Researcher: The binder covers a mostly helical surface of Mini-ribonuclease 3 from a Thermoanaerobacterales bacterium, where nonpolar side chains lie beside charged ones.

The target sequence is: MEEKDPITFVRDTAETLLGDFKRDTNDDNILKEISPLVLAYIGDCVYELFVRTFLVFDKRRKVNEIHDEAVKLVNSGAQAAIIHAIEPQLSEREREVVIKGRNTKSNLPKNTSPMEYRYSTGFEALIGYHYLMGEHDRLNEIFHIILNELDSIEGDIFK

The starting two-helix minibinder is: DSDDDEEEIERLKRFIRRKMDMAEEALEEYAEANGPKDREEALKEFEKLLRVVSRAVERLRRAQ

Predicted starting complex, target first:
Amino acid sequence: MEEKDPITFVRDTAETLLGDFKRDTNDDNILKEISPLVLAYIGDCVYELFVRTFLVFDKRRKVNEIHDEAVKLVNSGAQAAIIHAIEPQLSEREREVVIKGRNTKSNLPKNTSPMEYRYSTGFEALIGYHYLMGEHDRLNEIFHIILNELDSIEGDIFK
Amino acid sequence: DSDDDEEEIERLKRFIRRKMDMAEEALEEYAEANGPKDREEALKEFEKLLRVVSRAVERLRRAQ
Repeated sequence: MEEKDPITFVRDTAETLLGDFKRDTNDDNILKEISPLVLAYIGDCVYELFVRTFLVFDKRRKVNEIHDEAVKLVNSGAQAAIIHAIEPQLSEREREVVIKGRNTKSNLPKNTSPMEYRYSTGFEALIGYHYLMGEHDRLNEIFHIILNELDSIEGDIFK
Repeated sequence: DSDDDEEEIERLKRFIRRKMDMAEEALEEYAEANGPKDREEALKEFEKLLRVVSRAVERLRRAQ
């Protein structure tokens, strides 16, 4: 198998698999019909899978290293930092999704800052929104932006 | 009806989480594989699980 850069490899894998998912919907009122908590739940799963896929293909890692690095990228503090960093590149609709996720009432997880939790929920809602809408190109653009910001935020995480 | 919809939403959320966990396990198998045949088998399983997830996500969207 030819070695590819991590972003291209993750994108190709996701697009190949999500390409089987062709939705016959022309009116997606997802913000009206789907709870922001459902969006965040799905986004949590999607983002964690994206991160782990990237770490597997970025460079050779042992399984323990994959787990340790994934935790650094998916925790609520990291997600809150990411959403603050990428906000200038979001559309008005995307900002609405983030705000709805941030304002969702739910039980605060143990040992988590309330502000971090709210922002991380907004981040996860954004990811879930694009995944459920089948907006693969935009989701991949956002993942690319996230990876560039992670390198900046985590001090050369890609070294 | 709305109660049945809420139960289906919760079942679909748990199903999706479970299938994504299995996809993560397939990625770990890929990382630990000792040869190209085993890597390809792990990748095929990963791809199959993502297709299962995609179909479950479509059902979740419709159950809303």

Modeller: Every gain, loss or unchanged result here is a computed estimate rather than a measurement, as is every structure.

Researcher: The first candidate makes the binder changes Arg17Tyr, Glu28Pro, Ala31Ser and Glu58Asn. What do the original residues touch, and how does it fare?

Modeller: Arg17 forms a salt bridge with target Asp44. Glu28 and Glu58 rest on target Val63 and Phe21 respectively, while Ala31 makes only faint contact. The candidate ranks far lower, with no reliable binding pose. Proline may disrupt the first helix, and losing the salt bridge may contribute.

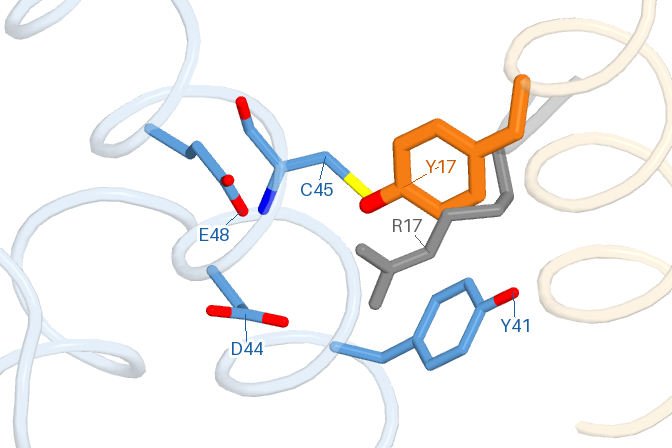
Arg17Tyr is overlaid on the earlier pose near target Tyr41 and Asp44, with the old side chain gray, the new one orange and target residues blue. The close-ups each come from a single predicted structure, whose polar contacts are dashed; the discussion ignores those that don't recur across predictions.

Researcher: What about Met20Phe with Glu58Val?

Modeller: Met20 sits against target Cys45, Val46 and Leu49, and Glu58 against target Phe21. Predicted binding is much stronger, making this the running best. Phe20 keeps those neighbours and adds target Leu17, Val58 stays on Phe21, and binder Arg61 gains a hydrogen bond to the backbone of target Leu132. The ring probably fills the nonpolar patch better, although either change could be responsible.

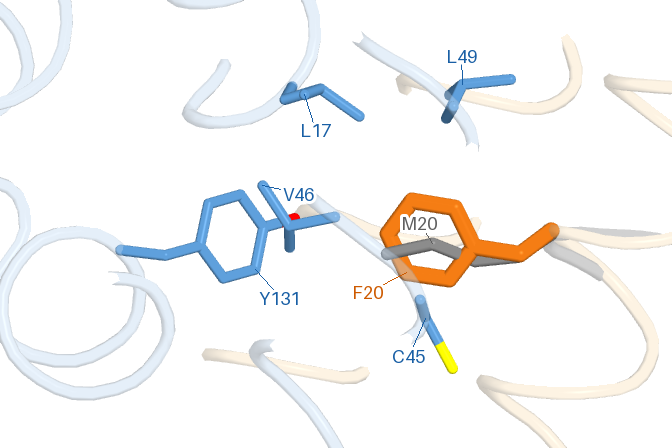
Met20Phe is shown among target Leu17, Cys45, Val46 and Leu49.

Researcher: And Glu47Ile alone?

Modeller: Glu47 only grazes target Thr16. This scores far below the running best. Isoleucine grazes the same residue, so the contacts don't explain the drop.

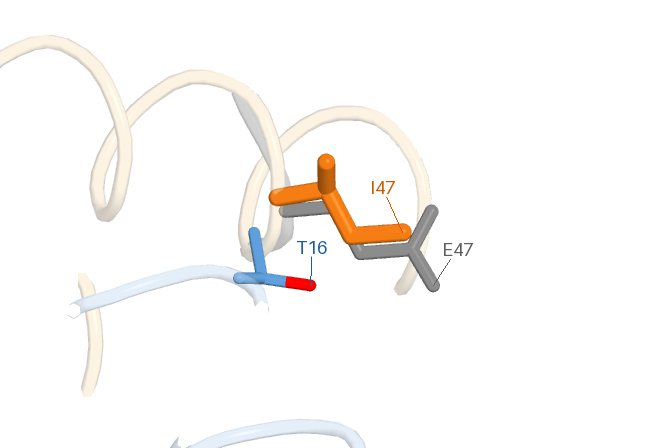
Glu47Ile appears beside target Thr16.

Researcher: How do Lys13Phe, Ala31Ser, Arg39Gln and Val57Phe do together?

Modeller: Lys13 lies on target Tyr41, Ala31 skims target Arg61 and Ile66, and Arg39 sits near the like-charged target Arg60. Val57 meets target Phe21, Tyr131 and Leu132. The candidate ranks much lower. Phe13 keeps Tyr41, Ser31 stays peripheral and Gln39 has no lasting contact. Phe57 trades target Phe21 and Leu132 for Ile42, so its bulk may shift the fit, though no change is isolated.

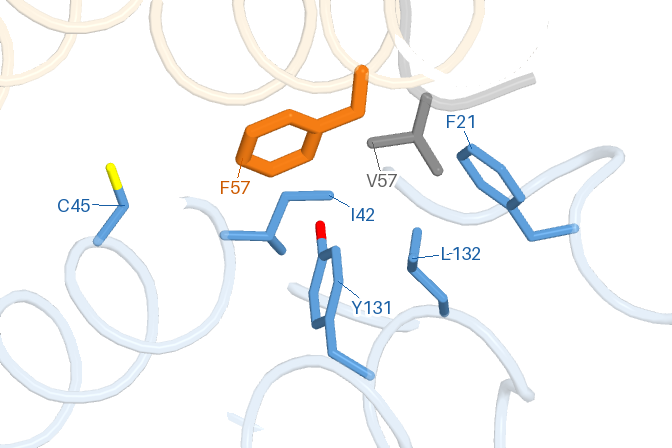
Val57Phe is shown with target Phe21, Ile42, Tyr131 and Leu132.

Researcher: Take Arg14Val, Arg17Gln, Tyr30Ile and Leu50Lys.

Modeller: Arg14 brushes target Tyr41, while Arg17 lies along target Tyr41 and Cys45 and pairs with Asp44. Tyr30 covers target Val56 and Phe57, and Leu50 target Thr16 and Leu17. The set is predicted to diminish binding greatly. Val14 and Ile30 keep their neighbours, but Gln17 loses the salt bridge, and Lys50 leaves Leu17 and hydrogen-bonds to target Thr13. The lost pairing and a charge near nonpolar surface are both plausible costs.

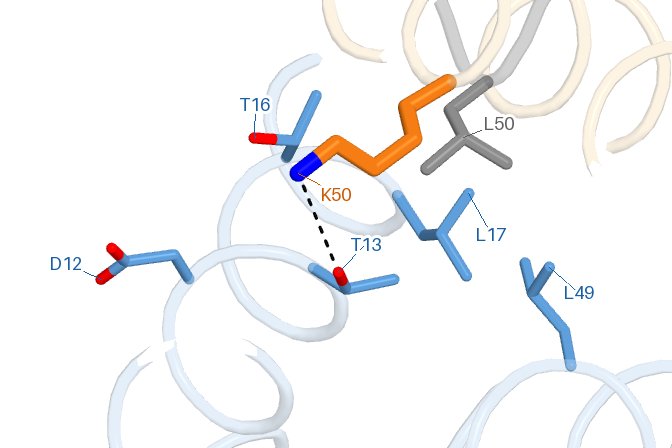
Leu50Lys is drawn with target Thr13, Thr16 and Leu17.

Researcher: What happens with Lys13Ile, Ala23Ile, Glu47Pro and Arg61Leu?

Modeller: Lys13 contacts target Tyr41, while Ala23 and Glu47 lightly touch target Leu49 and Thr16. Arg61 meets target Phe21 and bonds to the Leu132 backbone. Predicted binding is far weaker. The isoleucines add no partners, Pro47 loses contact, and Leu61 lies on target Phe21 and Ile34 without the hydrogen bond. That loss, or proline distorting the second helix, could be to blame.

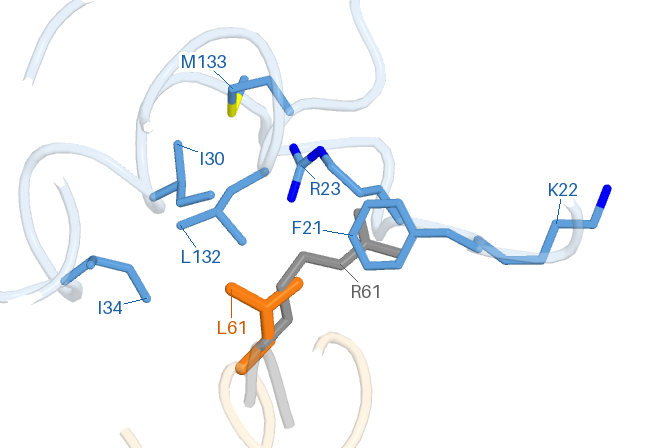
Arg61Leu appears near target Phe21, Ile34 and Leu132.

Researcher: And Glu24Asn, Glu28Arg, Phe46Glu and Leu50Gln?

Modeller: Glu24 pairs with target Arg52, and Glu28 contacts target Val63 and His67. Phe46 rests on target Leu49, and Leu50 on target Thr16 and Leu17. This ranks far lower, and the binder cannot be placed confidently. Polar groups at 46 and 50 probably suit those target leucines poorly, though the other changes may also matter.

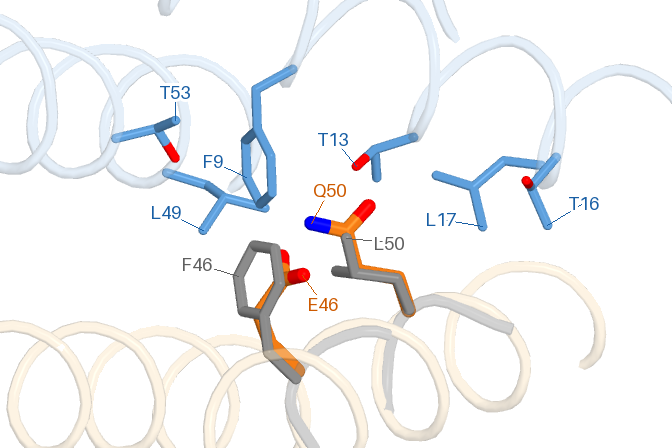
Leu50Gln and Phe46Glu are shown with target Thr13, Leu17 and Leu49.

Researcher: How about Ile16Asp with Val53Asn?

Modeller: Ile16 leans on target Ile42, and Val53 just reaches target Tyr131. The pair scores far below the running best and gives no dependable pose. Burying polar side chains means stripping away their water, a likely penalty here.

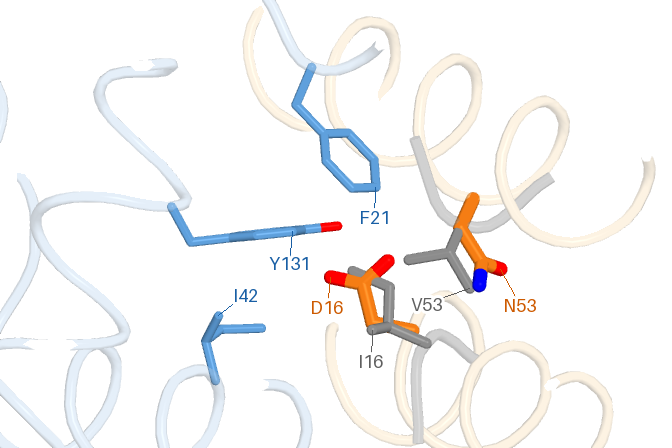
Ile16Asp and Val53Asn are drawn near target Phe21, Ile42 and Tyr131.

Researcher: What does Glu47Arg do?

Modeller: Glu47 has just its light contact with target Thr16. The candidate ranks higher and becomes the running best. Arg47 only skims target Phe9 and Thr16. Elsewhere, binder Val53 gains target Leu17 and binder Arg61 gains target Ile34, while binder Val57 loses target Leu132. Given the isoleucine result, this edge may prefer a charged side chain, especially a positive one, but direct contacts explain little.

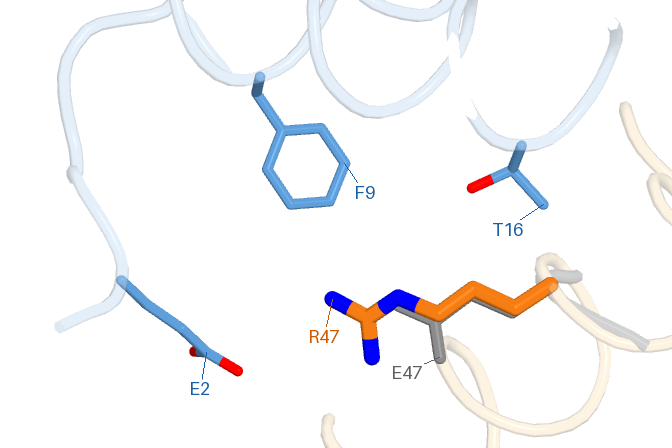
Glu47Arg is shown with target Glu2, Phe9 and Thr16.

Researcher: And Arg17Trp?

Modeller: Arg17 lies across target Tyr41 and Cys45 and bridges to Asp44. Predicted binding is much weaker. Tryptophan retains only Tyr41, suggesting that a large ring cannot replace arginine's reach and charge.

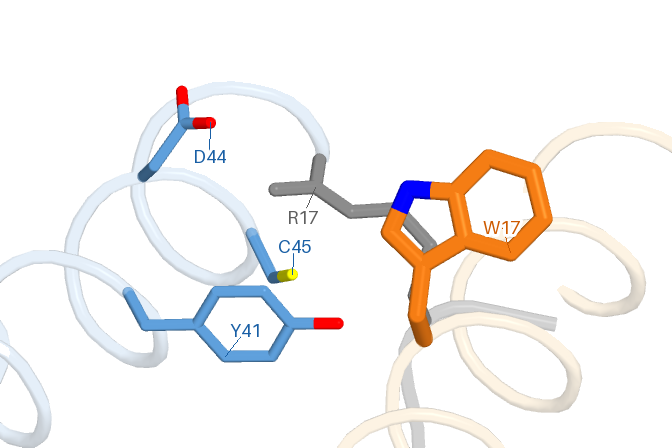
Arg17Trp appears beside target Tyr41, Asp44 and Cys45.

Researcher: How does Glu28Asp compare?

Modeller: Glu28 now pairs with target Arg52 and touches Val63. The ranking is about the same, so the running best stays. Asp28 keeps Val63 and exchanges the salt bridge for a hydrogen bond to target His67, perhaps an even trade.

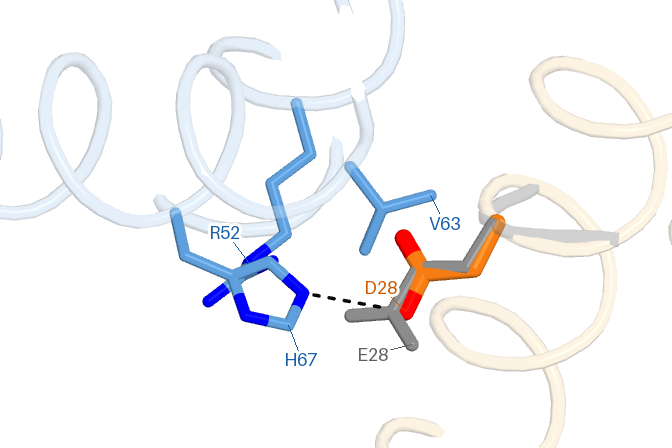
Glu28Asp is drawn with target Arg52, Val63 and His67.

Researcher: Consider Phe20Leu, Ala31Asp, Ser54Pro and Gln64Lys.

Modeller: Phe20 occupies its nonpolar patch, and Ala31 is peripheral. Ser54 and Gln64 hydrogen-bond to the target backbone at Leu17 and Ser35 respectively. The candidate ranks far lower, with no trustworthy pose. A proline within the helix and a smaller side chain at 20 are reasonable suspects.

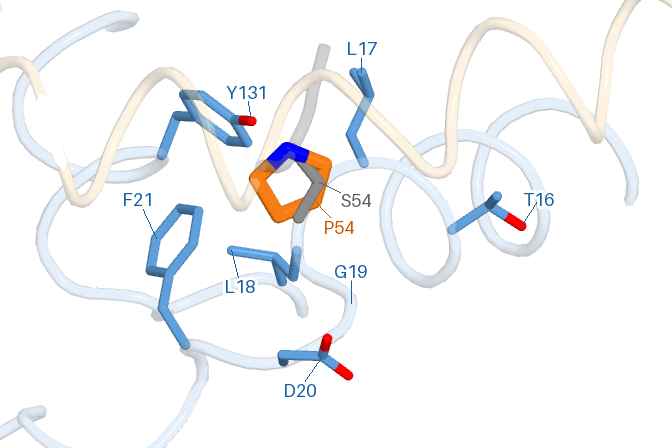
Ser54Pro is overlaid on the earlier pose near target Leu17, Asp20 and Phe21.

Researcher: What about Arg14Leu, Glu24Leu, Tyr30Phe and Arg51Lys?

Modeller: Arg14 and Arg51 brush target Tyr41 and Thr16, and Tyr30 covers target Val56 and Phe57. Glu24 pairs with target Arg52 but sits near the like-charged Glu48. This scores below the running best. Leu24 lies against target Glu48, Leu49 and Arg52, while the other three keep their neighbours. Losing the polar bond at 24 may contribute.

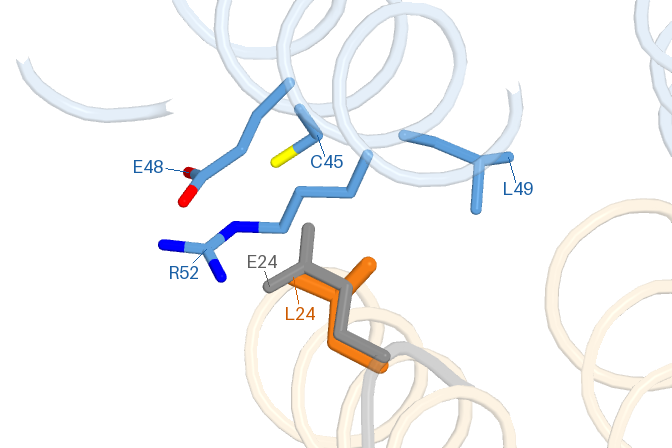
Glu24Leu is shown among target Glu48, Leu49 and Arg52.

Researcher: And Lys13Leu by itself?

Modeller: Lys13 rests on target Tyr41 and hydrogen-bonds to it through its own backbone. Predicted binding is essentially unchanged, and the change is not kept. Leucine preserves both interactions and adds target Val38 and Ile42, but losses elsewhere, including binder Leu60 leaving Val38, may offset that.

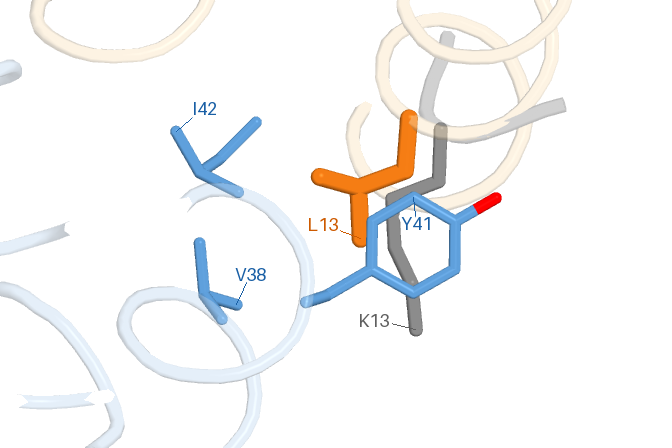
Lys13Leu appears with target Val38, Tyr41 and Ile42.

Researcher: Suppose Lys13Leu comes with Glu24Tyr, Glu28Asp and Arg62Ala.

Modeller: Lys13 is on target Tyr41, both glutamates pair with target Arg52, and Arg62 has no stable partner. The combination is predicted to boost binding, and all four changes carry forward. Tyr24 lies over target Glu48, Leu49 and Arg52 and hydrogen-bonds to the Cys45 backbone. Leu13 again adds target Val38 and Ile42, Asp28 pairs with Arg52, and Ala62 stays clear. Since Lys13Leu and Glu28Asp are each neutral alone, tyrosine may help by adding a bond and removing repulsion from Glu48, but its effect is not isolated.

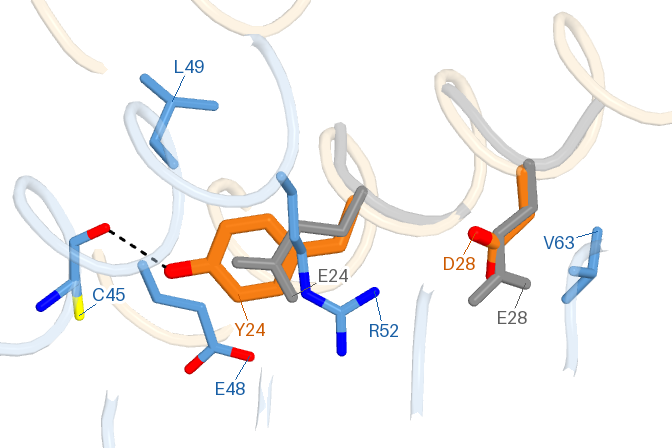
Glu24Tyr and Glu28Asp are drawn with target Cys45, Glu48, Arg52 and Val63.

Researcher: What follows from Asp28Ala?

Modeller: Asp28 bridges to target Arg52 and touches Val63. The candidate scores about level with the running best, which stays. Alanine keeps only Val63, and binder Arg17 loses target Asp44 and Cys45. Charge at 28 seems dispensable, and even the Asp44 bridge may not fully explain Arg17's value.

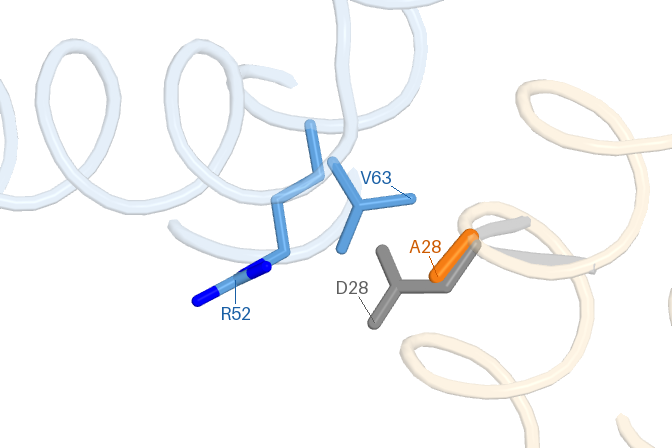
Asp28Ala is shown beside target Arg52 and Val63.

Researcher: And Arg17Met, Tyr24Phe, Tyr30Leu and Arg47Tyr?

Modeller: Arg17 pairs with target Asp44, and Tyr24 bonds to the target Cys45 backbone. Tyr30 covers target Val56 and Phe57, and Arg47 skims target Phe9 and Thr16. This ranks lower. Met17 keeps only target Tyr41, and Phe24 retains its packing without the hydrogen bond. Leu30 keeps its neighbours, and Tyr47 settles on Thr16. The missing polar bonds are a plausible cause.

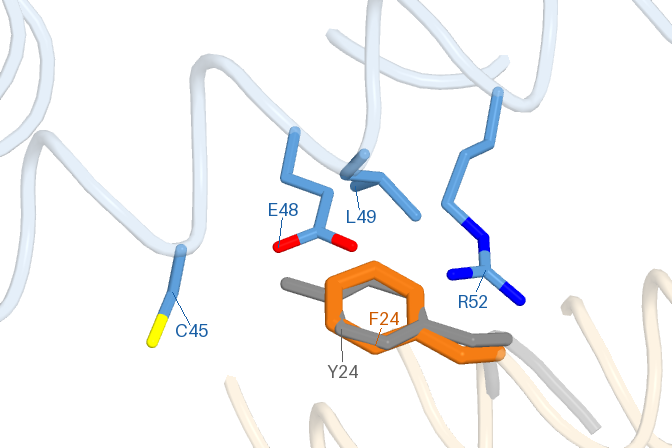
Tyr24Phe appears with target Cys45, Glu48, Leu49 and Arg52.

Researcher: Which design is best overall?

Modeller: The one carrying Lys13Leu, Met20Phe, Glu24Tyr, Glu28Asp, Glu47Arg, Glu58Val and Arg62Ala. It ranks far higher than the start and has a confidently predicted interface.

Its sequence is: DSDDDEEEIERLLRFIRRKFDMAYEALDEYAEANGPKDREEALKEFRKLLRVVSRAVVRLRAAQ

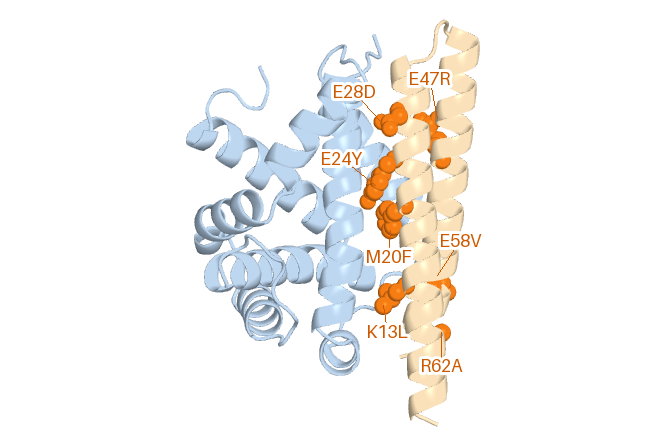
The final complex shows the target in pale blue, the binder in pale orange and side chains that differ from the start as orange spheres.

Researcher: So what does this target want from a binder?

Modeller: The predictions favor a nonpolar core: binder Phe20 against target Leu17, Cys45, Val46 and Leu49, flanked by binder Ile16, Phe46, Leu50 and a compact Val57, with Val58 on target Phe21. Around it, they favor side chains that both pack and make polar bonds: Arg17 toward target Asp44, and Tyr24 and Arg61 toward the target backbone. Arginine is preferred at binder position 47, while 13 and 28 tolerate some variety.

The clearest things to avoid are tryptophan at 17 and isoleucine at 47. Helical prolines and polar replacements in the core also fare poorly, though that evidence, like much of the support for individual residues, comes from grouped changes.